Designing a minibinder against a Brachyspira pilosicoli lipoprotein

An exposed protein surface is hard to grip: a binder must cover its greasy side chains without stranding the polar groups between them. On this lipoprotein from Brachyspira pilosicoli, the site mixed both kinds of chemistry across strands, loops and a helical stretch. All structures and binding effects here were computed, not measured.

Target sequence: MRKCNFLYFIFFIFLSCTSPYTDKNNNNIEKDNSELTLKERAGKYLGTDLGNPNASIRLDITEQGNINITLSIKDNIGIRTVTSDIDVSNKINDKILDLDIDALFYDPTDLYAPRKCKVTFKFISIQKVSISFTYRDHFYGTILEKE

Starting 65-residue binder: GYHLYEVTYKGKTYKGYDESDKNITDKSTIAVLLLKYPDNLEKTIAFLKAMYGAEKVKEVAKELQ

Predicted starting complex, target first:
Amino acid sequence: MRKCNFLYFIFFIFLSCTSPYTDKNNNNIEKDNSELTLKERAGKYLGTDLGNPNASIRLDITEQGNINITLSIKDNIGIRTVTSDIDVSNKINDKILDLDIDALFYDPTDLYAPRKCKVTFKFISIQKVSISFTYRDHFYGTILEKE
Amino acid sequence: GYHLYEVTYKGKTYKGYDESDKNITDKSTIAVLLLKYPDNLEKTIAFLKAMYGAEKVKEVAKELQ
């Protein structure tokens, strides 16, 4: 069973130009992704964690240079919300393809909050950003899509 | 830490994101995620290409063969 899945996995790598997660929406915007400033990437993005379908990640980038990350995890007793606010106003006019930030994550139910996590952003297009971080020994990562 | 992100495949152990193990490499993380999420492989590959570049992902996939 796993060997059959691994064979398909190799085919996906060799067919990478046909991946549905490749950004194909470049029909009306001529500006190169590498030329976009962080300000131009402002907006709200949403995605579901690769490993946990009950975990969603919301990203809000403001034109003023604030980044808010909201990790929402649904479990048996409800929805737990973990948030981080990061001031990047000093970078708002910079052309940015990737960003690594040490961020503080706050959870009202966590006696040891805030927790410092390294967050990695890779800006795929004006519509998509890849995010990853490890929070409380759990990896979270996905491709977020602009709303 | 409490949760080690590791997978054993063909007798070799690969370790990914884990706050308790600071020797984790990009290639090891790619291997773990490729092996751990087989039911979400297409999205996982797209994520890994964005994070590490297509060449490094291809290199790790060939090594897993």
């Amino acid at each position: 069973m796993r060997k059959c899945n691994f064979l398909y996995f190799i085919f996906f790598i060799f067919l990478s130009c046909t991946s549905p997660y490749t950004d194909k929406n470049n029909n009306n915007i001529e500006k190169d992704n590498s030329e976009l400033t962080l300000k131009e990437r402002a907006g709200k993005y949403l995605g579901t964690d690769l490993g946990n379908p009950n975990a969603s990640i919301r990203l809000d980038i403001t034109e003023q240079g604030n980044i808010n990350i909201t990790l929402s995890i649904k479990d048996n007793i409800g929805i737990r919300t973990v948030t981080s606010d990061i001031d990047v106003s000093n970078k708002i006019n910079d052309k940015i393809l990737d960003l690594d930030i040490d961020a503080l994550f706050y959870d009202p139910t966590d006696l040891y909050a805030p927790r410092k996590c390294k967050v990695t952003f890779k800006f795929i297009s004006i519509q998509k950003v890849s995010i990853s971080f490890t929070y409380r020994d759990h990896f979270y990562g996905t491709i977020l899509e602009k709303e | 830490g409490y949760h080690l992100y590791e997978v054993t495949y063909k007798g070799k152990t690969y370790k990914g994101y884990d706050e308790s193990d600071k020797n984790i490499t990009d290639k090891s993380t790619i291997a773990v995620l490729l092996l751990k999420y087989p039911d979400n492989l297409e999205k996982t590959i797209a994520f890994l290409k964005a994070m590490y570049g297509a060449e490094k992902v291809k290199e790790v996939a060939k090594e897993l063969q």

Each step was compared with the baseline, the best design so far. Replacements are always in the binder, and the residues they touch belong to the target.

Step 1 replaced F to S at position 47 and A to Y at 61. F47, in the second helix, had lain against L50, S132, F139 and G141 through I143, while A61 had no steady contact. The variant was predicted to bind far more weakly. No reliable pose emerged, plausibly because serine could not fill the ring's space.

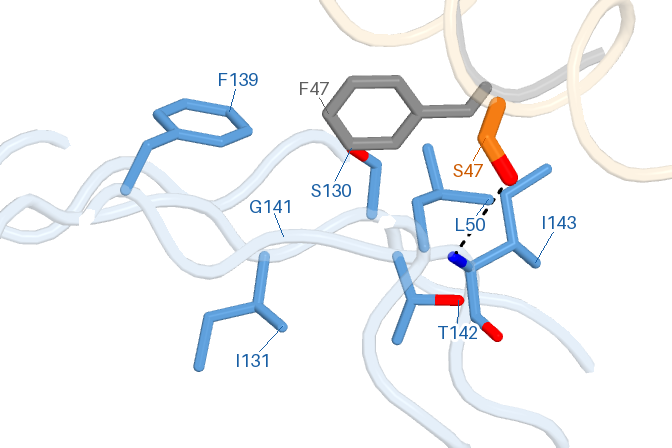
F to S at 47 near target L50, F139 and I143, with the old side chain gray, the new orange and the target blue. Throughout, dashed lines are the polar contacts of just the one model drawn; some don't hold up in repeat predictions, and the text doesn't count them.

Step 2 made two loop replacements, L to M at 4 and P to K at 38. L4 had made no lasting contact, and P38 had grazed R2. The pair appeared to improve predicted binding and became the baseline. The pose shifted and K38 rested on F6, perhaps through its long hydrocarbon stem, while M4 stayed unengaged.

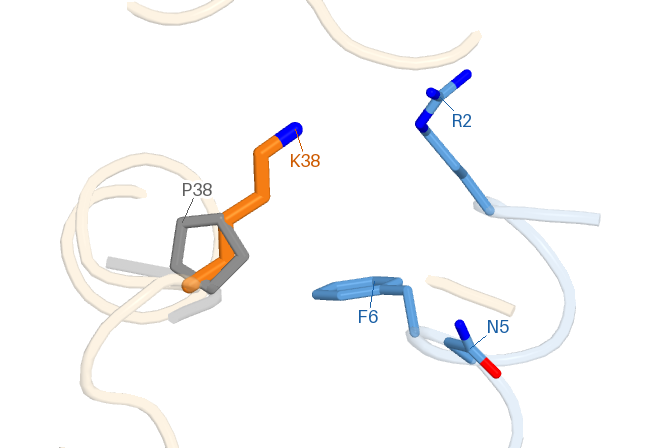
P to K at 38 with target R2 and F6.

Step 3 combined Y to M at 17, E to Y at 42, A to L at 46 and Q to W at 65. The old residues had touched F139, F9, I143 and I10 respectively, the middle two only faintly. The binder was expected to bind about as tightly, and the baseline stayed. M17 kept F139, Y42 reached I13 and W65 added F6, so extra hydrophobic contact brought no evident net gain.

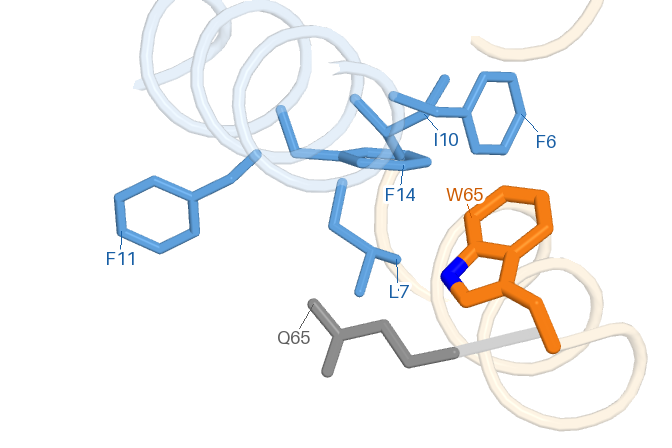
Q to W at 65 with target F6 and I10.

Step 4 tried Y to I at 17 and K to N at 62, whose old side chains had met F139 and F14. The complex was predicted to form about as readily, so neither was kept. I17 still touched F139 and N62 brushed F11. Position 17 apparently did not need a ring.

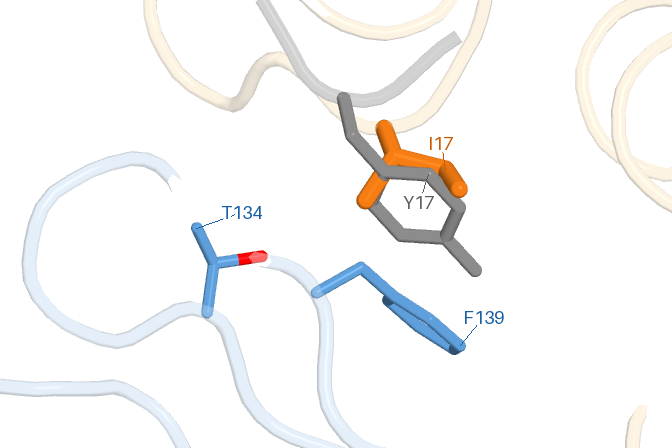
Y to I at 17 with target T134 and F139.

Step 5 brought E to L at 19, F to Y at 47, A to L at 50 and K to R at 58. E19 had sat near the like-charged D137, F47 among L50 and the strands, A50 on I124 and K58 on C17. Together they sharply lowered predicted affinity, leaving no dependable pose. Burying tyrosine's hydroxyl may have been costly, but four replacements shared the blame.

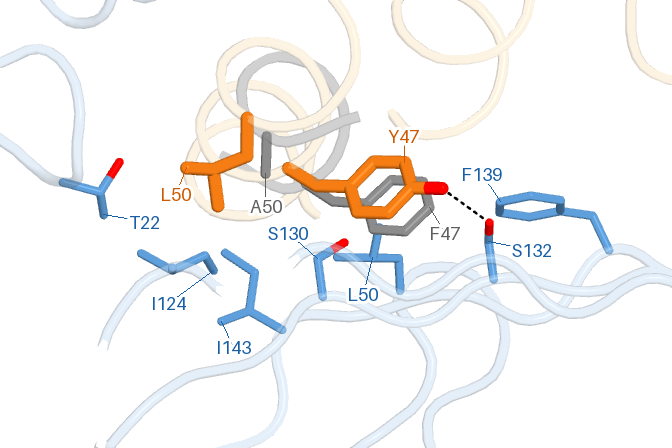
F to Y at 47 and A to L at 50 with target L50, I124 and F139.

Step 6 paired M to I at 51 with K to R at 58. M51 had spanned T120, K122, S130 and S132, and K58 had touched C17. The variant bound more weakly in the model. In a shifted pose, I51 retained only K122 and R58 had no stable partner. Branched isoleucine probably lacked methionine's reach across the strands.

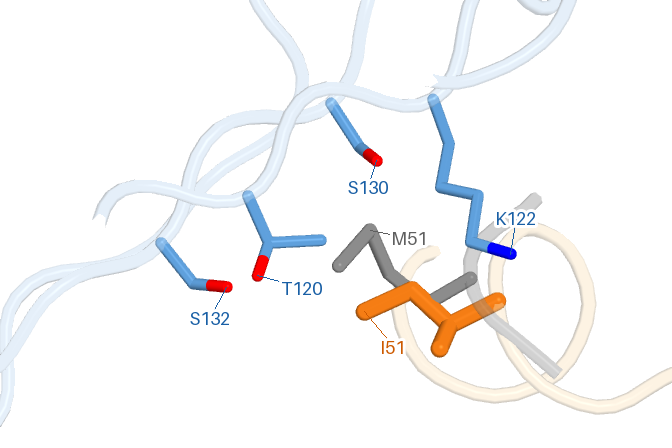
M to I at 51 with target T120, K122, S130 and S132.

Step 7 replaced Y to T at 17 and N to Y at 40. Y17 had leaned on F139, and N40 had hydrogen-bonded to the backbone of L50. These appeared to impair predicted binding severely. No pose was trustworthy, though losing the amide's bond or the hydrophobic cover at 17 could have mattered.

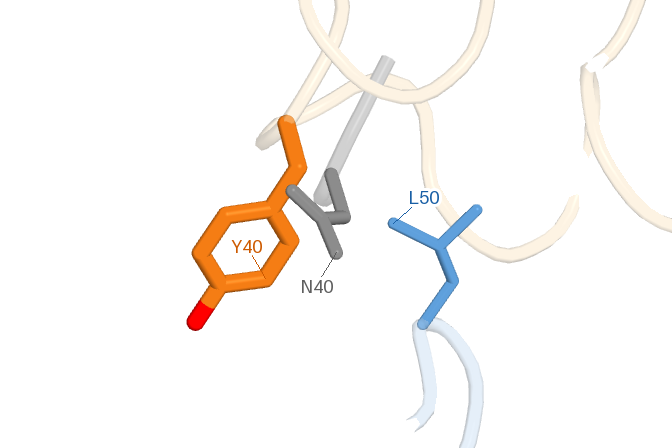
N to Y at 40 with target L50.

Step 8 made L to H at 34, L to F at 41, A to W at 50 and Q to K at 65. The originals had met F6 (lightly), F9, I124 and I10 respectively. The binder was expected to bind less tightly. W50 reached K122 as well as I124, but the pose moved and the other three lost their contacts, suggesting a poorer fit to the target's helix.

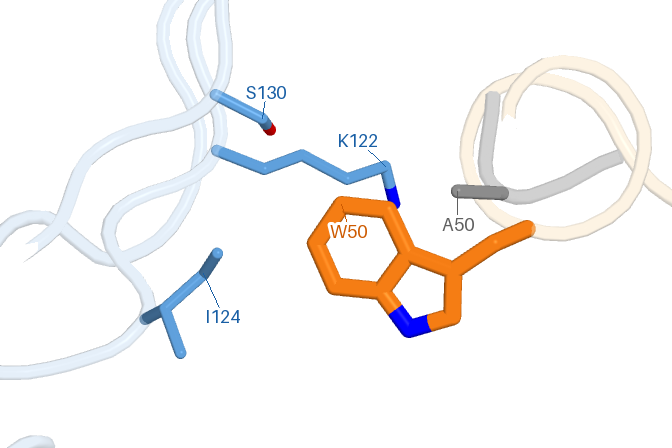
A to W at 50 with target K122 and I124, the old binder laid onto the new pose.

Step 9 introduced Y to K at 2, L to I at 33, A to H at 50 and K to E at 62. Y2 had skimmed D137 through F139, while L33 had touched F139, A50 I124 and K62 F14. The complex was predicted to form more readily, and all four entered the baseline.

In the adjusted pose, K2 rested on G51 and formed a backbone-to-backbone hydrogen bond with F139. H50 fitted against I124, S130 and I143 and hydrogen-bonded to S130, while I33 kept F139 and E62 lost contact. Histidine, both flat and polar, seemed suited to this mixed patch, although its share of the gain was not isolated.

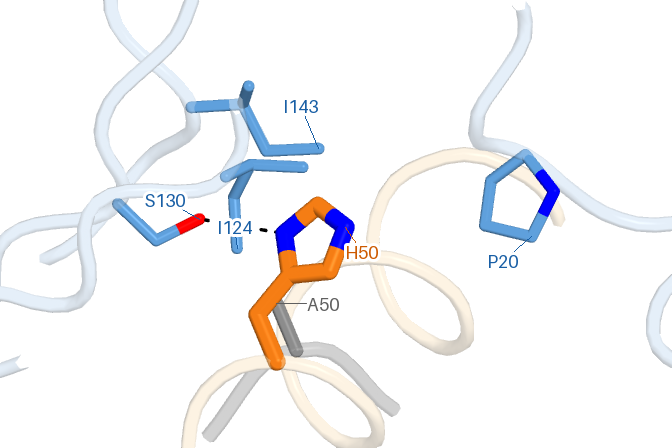
A to H at 50 with target I124, S130 and I143.

Step 10 tested H to I at 3 and H to A at 50. H3 had touched D137 and bonded to H138, and H50 had bonded to S130. The pair greatly lowered computed affinity. The pose shifted, with I3 keeping only D137 and A50 only I124. Neither side chain could hydrogen-bond, a likely cause.

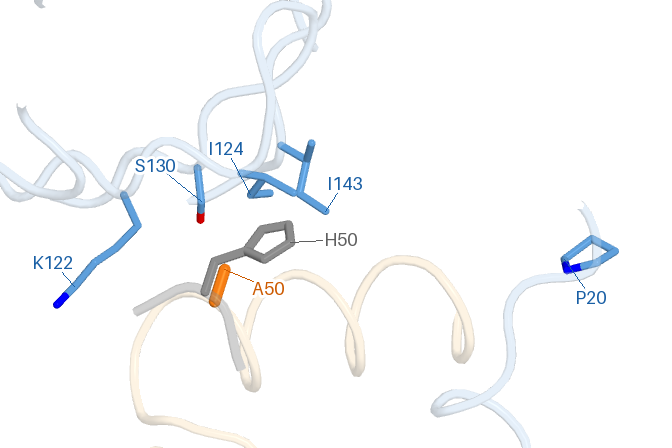
H to A at 50 with target I124, S130 and I143.

Step 11 combined K to N at 2, L to M at 35, A to I at 46 and F to E at 47. K2 had held G51 and F139, L35 had been free, A46 had grazed I143 and F47 had filled its broad patch. Predicted binding was far weaker. The binder sat differently, and of the four only E47 made contact, with L50. A carboxylate probably suited that greasy surface poorly.

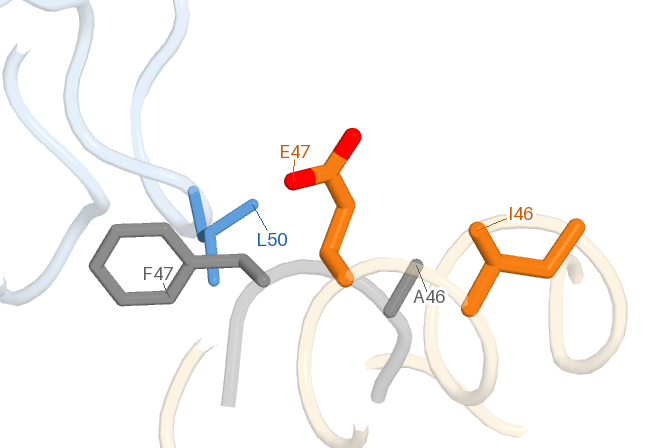
F to E at 47 and A to I at 46 with target L50, the old binder laid onto the new pose.

Step 12 replaced L to I at 34 and L to F at 64. L34 had brushed F12, and L64 had lacked a regular partner. The pair appeared to impair modelled binding badly. F64 gained F6 and I10, but the pose shifted and binder contacts from M4 to F139 and H50 to S130 disappeared. The new packing may have pulled the binder out of register.

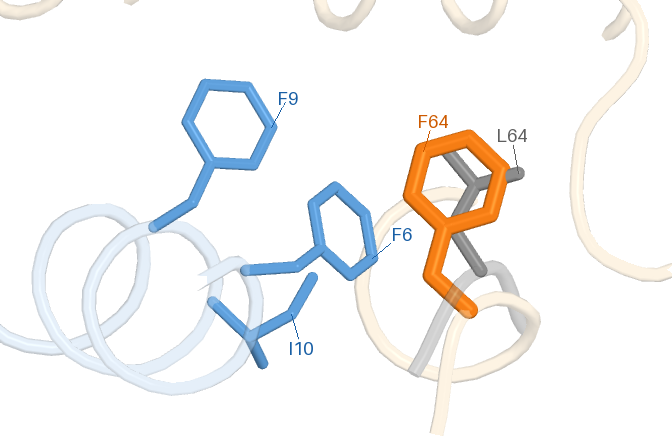
L to F at 64 with target F6 and I10.

Step 13 tried E to D at 42 and F to Q at 47. E42 had just reached F12, whereas F47 had covered L50 and the neighbouring strands. The binder was expected to bind much less tightly, and no convincing pose was found. Every replacement tried at 47 had added polarity, which the patch seemed to resist.

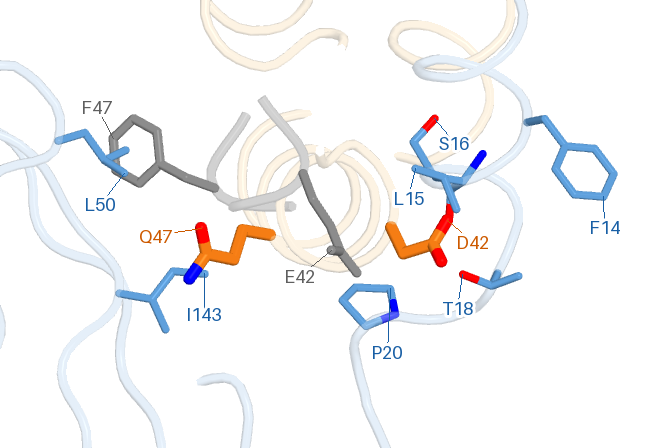
F to Q at 47 and E to D at 42 with target L50 and I143, the variant laid onto the earlier pose.

Step 14 made K to Y at 2 and A to F at 46. K2 had bonded to F139's backbone, and A46 had skimmed I143. The complex was predicted to form far less readily. Y2 lost that bond, and F46 spread over S19, Y21, I124 and I143 while binder H50 lost its packing on S130 and I143. The new ring may have crowded the histidine.

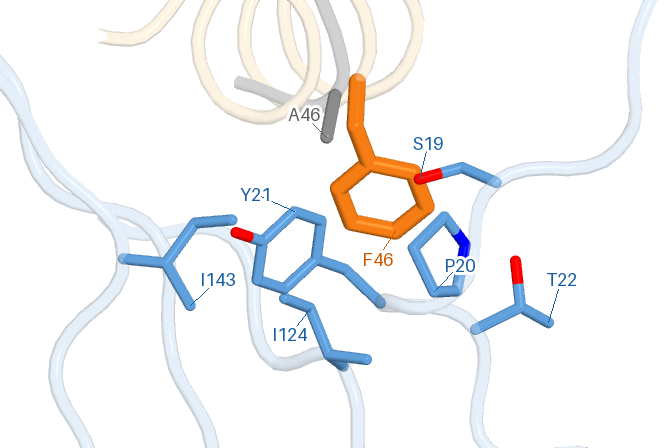
A to F at 46 with target S19, Y21, I124 and I143.

Step 15 paired M to L at 4 with K to I at 49. M4 had rested on F139, and K49 had grazed S16 and C17. These raised predicted affinity and joined the baseline. L4 kept F139, I49 settled on I13, and binder H3 gained a hydrogen bond to D137's backbone. Isoleucine plausibly matched the greasy helix better than charged lysine.

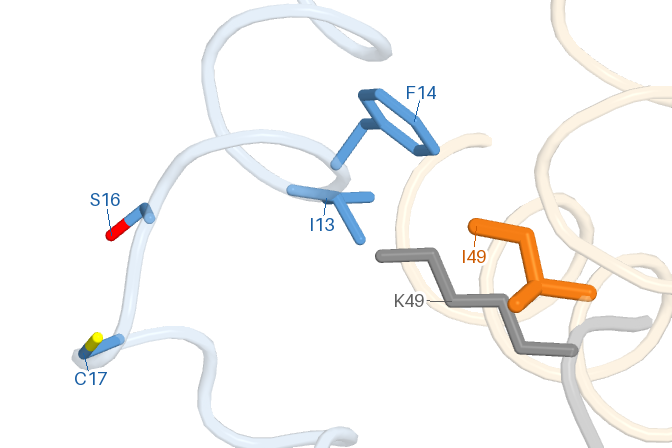
K to I at 49 with target I13, S16 and C17.

Step 16 restored four starting residues: K to Y at 2, I to L at 33, K to P at 38 and H to A at 50. K2 had bonded to F139, I33 had touched it, K38 had neighboured the like-charged R2 and H50 had bonded to S130. The variant was predicted to bind far more weakly. L33 kept F139 and P38 lost contact, but both hydrogen bonds vanished, the likelier explanation.

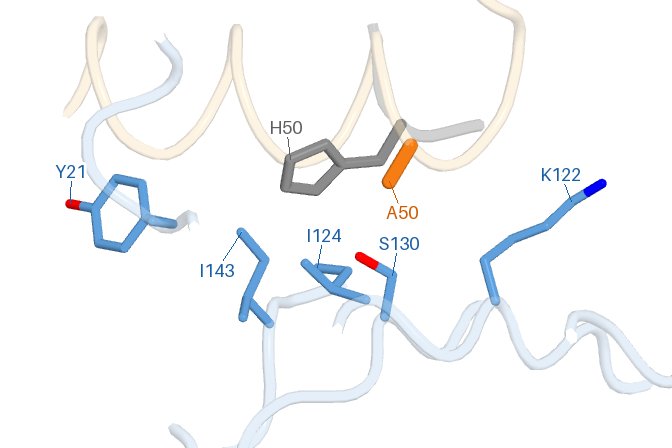
H to A at 50 with target I124, S130 and I143.

Step 17 brought L to K at 4, K to L at 10, Y to Q at 17 and K to N at 43. L4 had touched F139, K10 nothing consistently, Y17 T134, and K43 both L50 and I143. The set appeared to impair predicted binding heavily. No pose was reliable, though replacements at 4, 17 and 43 all reduced hydrophobic character at the interface.

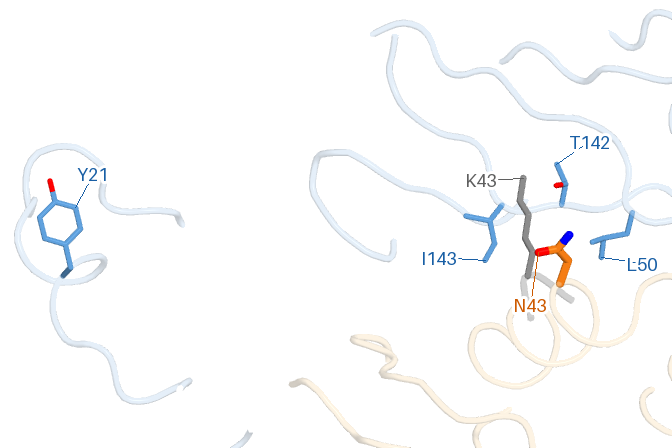
K to N at 43 with target L50 and I143.

Step 18 replaced H to R at 50 and L to V at 64. H50 had nestled among I124, S130 and I143, and L64 on F6. The binder was expected to bind much less tightly. V64 kept F6, while R50 formed a salt bridge with D98 and bonded to the backbones of L97 and F123. Leaving S130 and approaching positive K122 may have outweighed those gains.

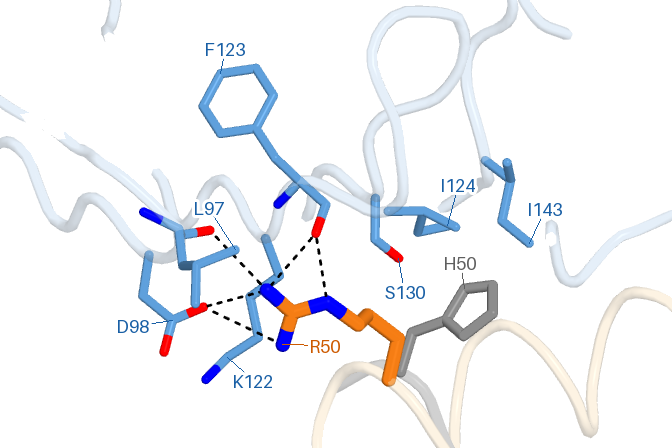
H to R at 50 with target D98, K122 and S130.

Step 19 tried A to V at 46 and L to I at 64, where the old residues had grazed I143 and touched F6. The complex was predicted to form about as readily, so the baseline stood. V46 packed more fully on I143 and I64 kept F6, but binder M51 lost I131 and S132, perhaps an even trade.

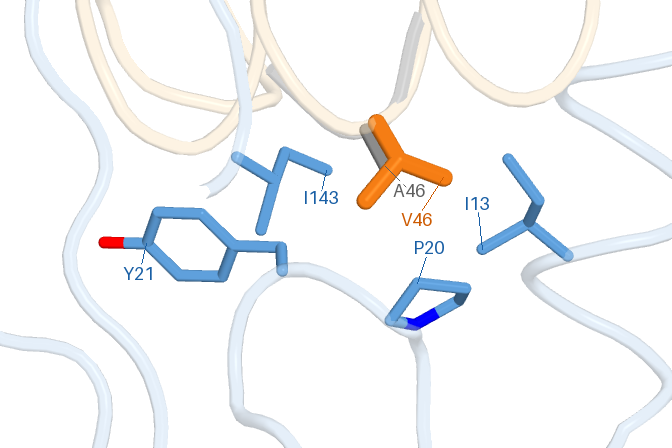
A to V at 46 with target I143.

The best design came from step 15. It carried K2, I33, K38, I49, H50 and E62, had a confidently modelled interface, and was predicted to bind far better than the start.

Final binder: GKHLYEVTYKGKTYKGYDESDKNITDKSTIAVILLKYKDNLEKTIAFLIHMYGAEKVKEVAEELQ

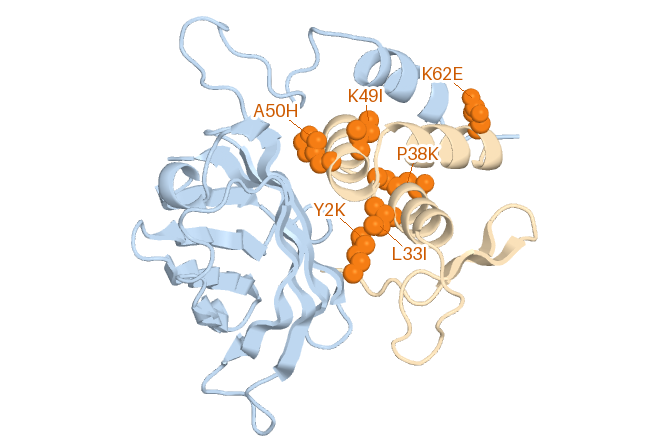
The final complex, target pale blue and binder pale orange, with side chains differing from the start as orange spheres.

Although no replacement was tested alone, the predictions favored a binder centred on phenylalanine at 47, covering target L50, F139 and I143. Beside it they favored histidine at 50 to bond with S130 and flexible methionine at 51 to span the strands. The target's D137 to F139 stretch suited hydrogen bonds from binder K2 and H3, with hydrophobic cover from positions 4 and 33. Its helical F6, F9, I10 and I13 suited aliphatic residues at binder positions 41, 45, 49 and 64.

The predictions argued against polar groups at 47, alanine or arginine in place of H50, and bulky rings at 46 or 64. New contacts tended not to pay when they came at the expense of the existing fit around target S130 and F139.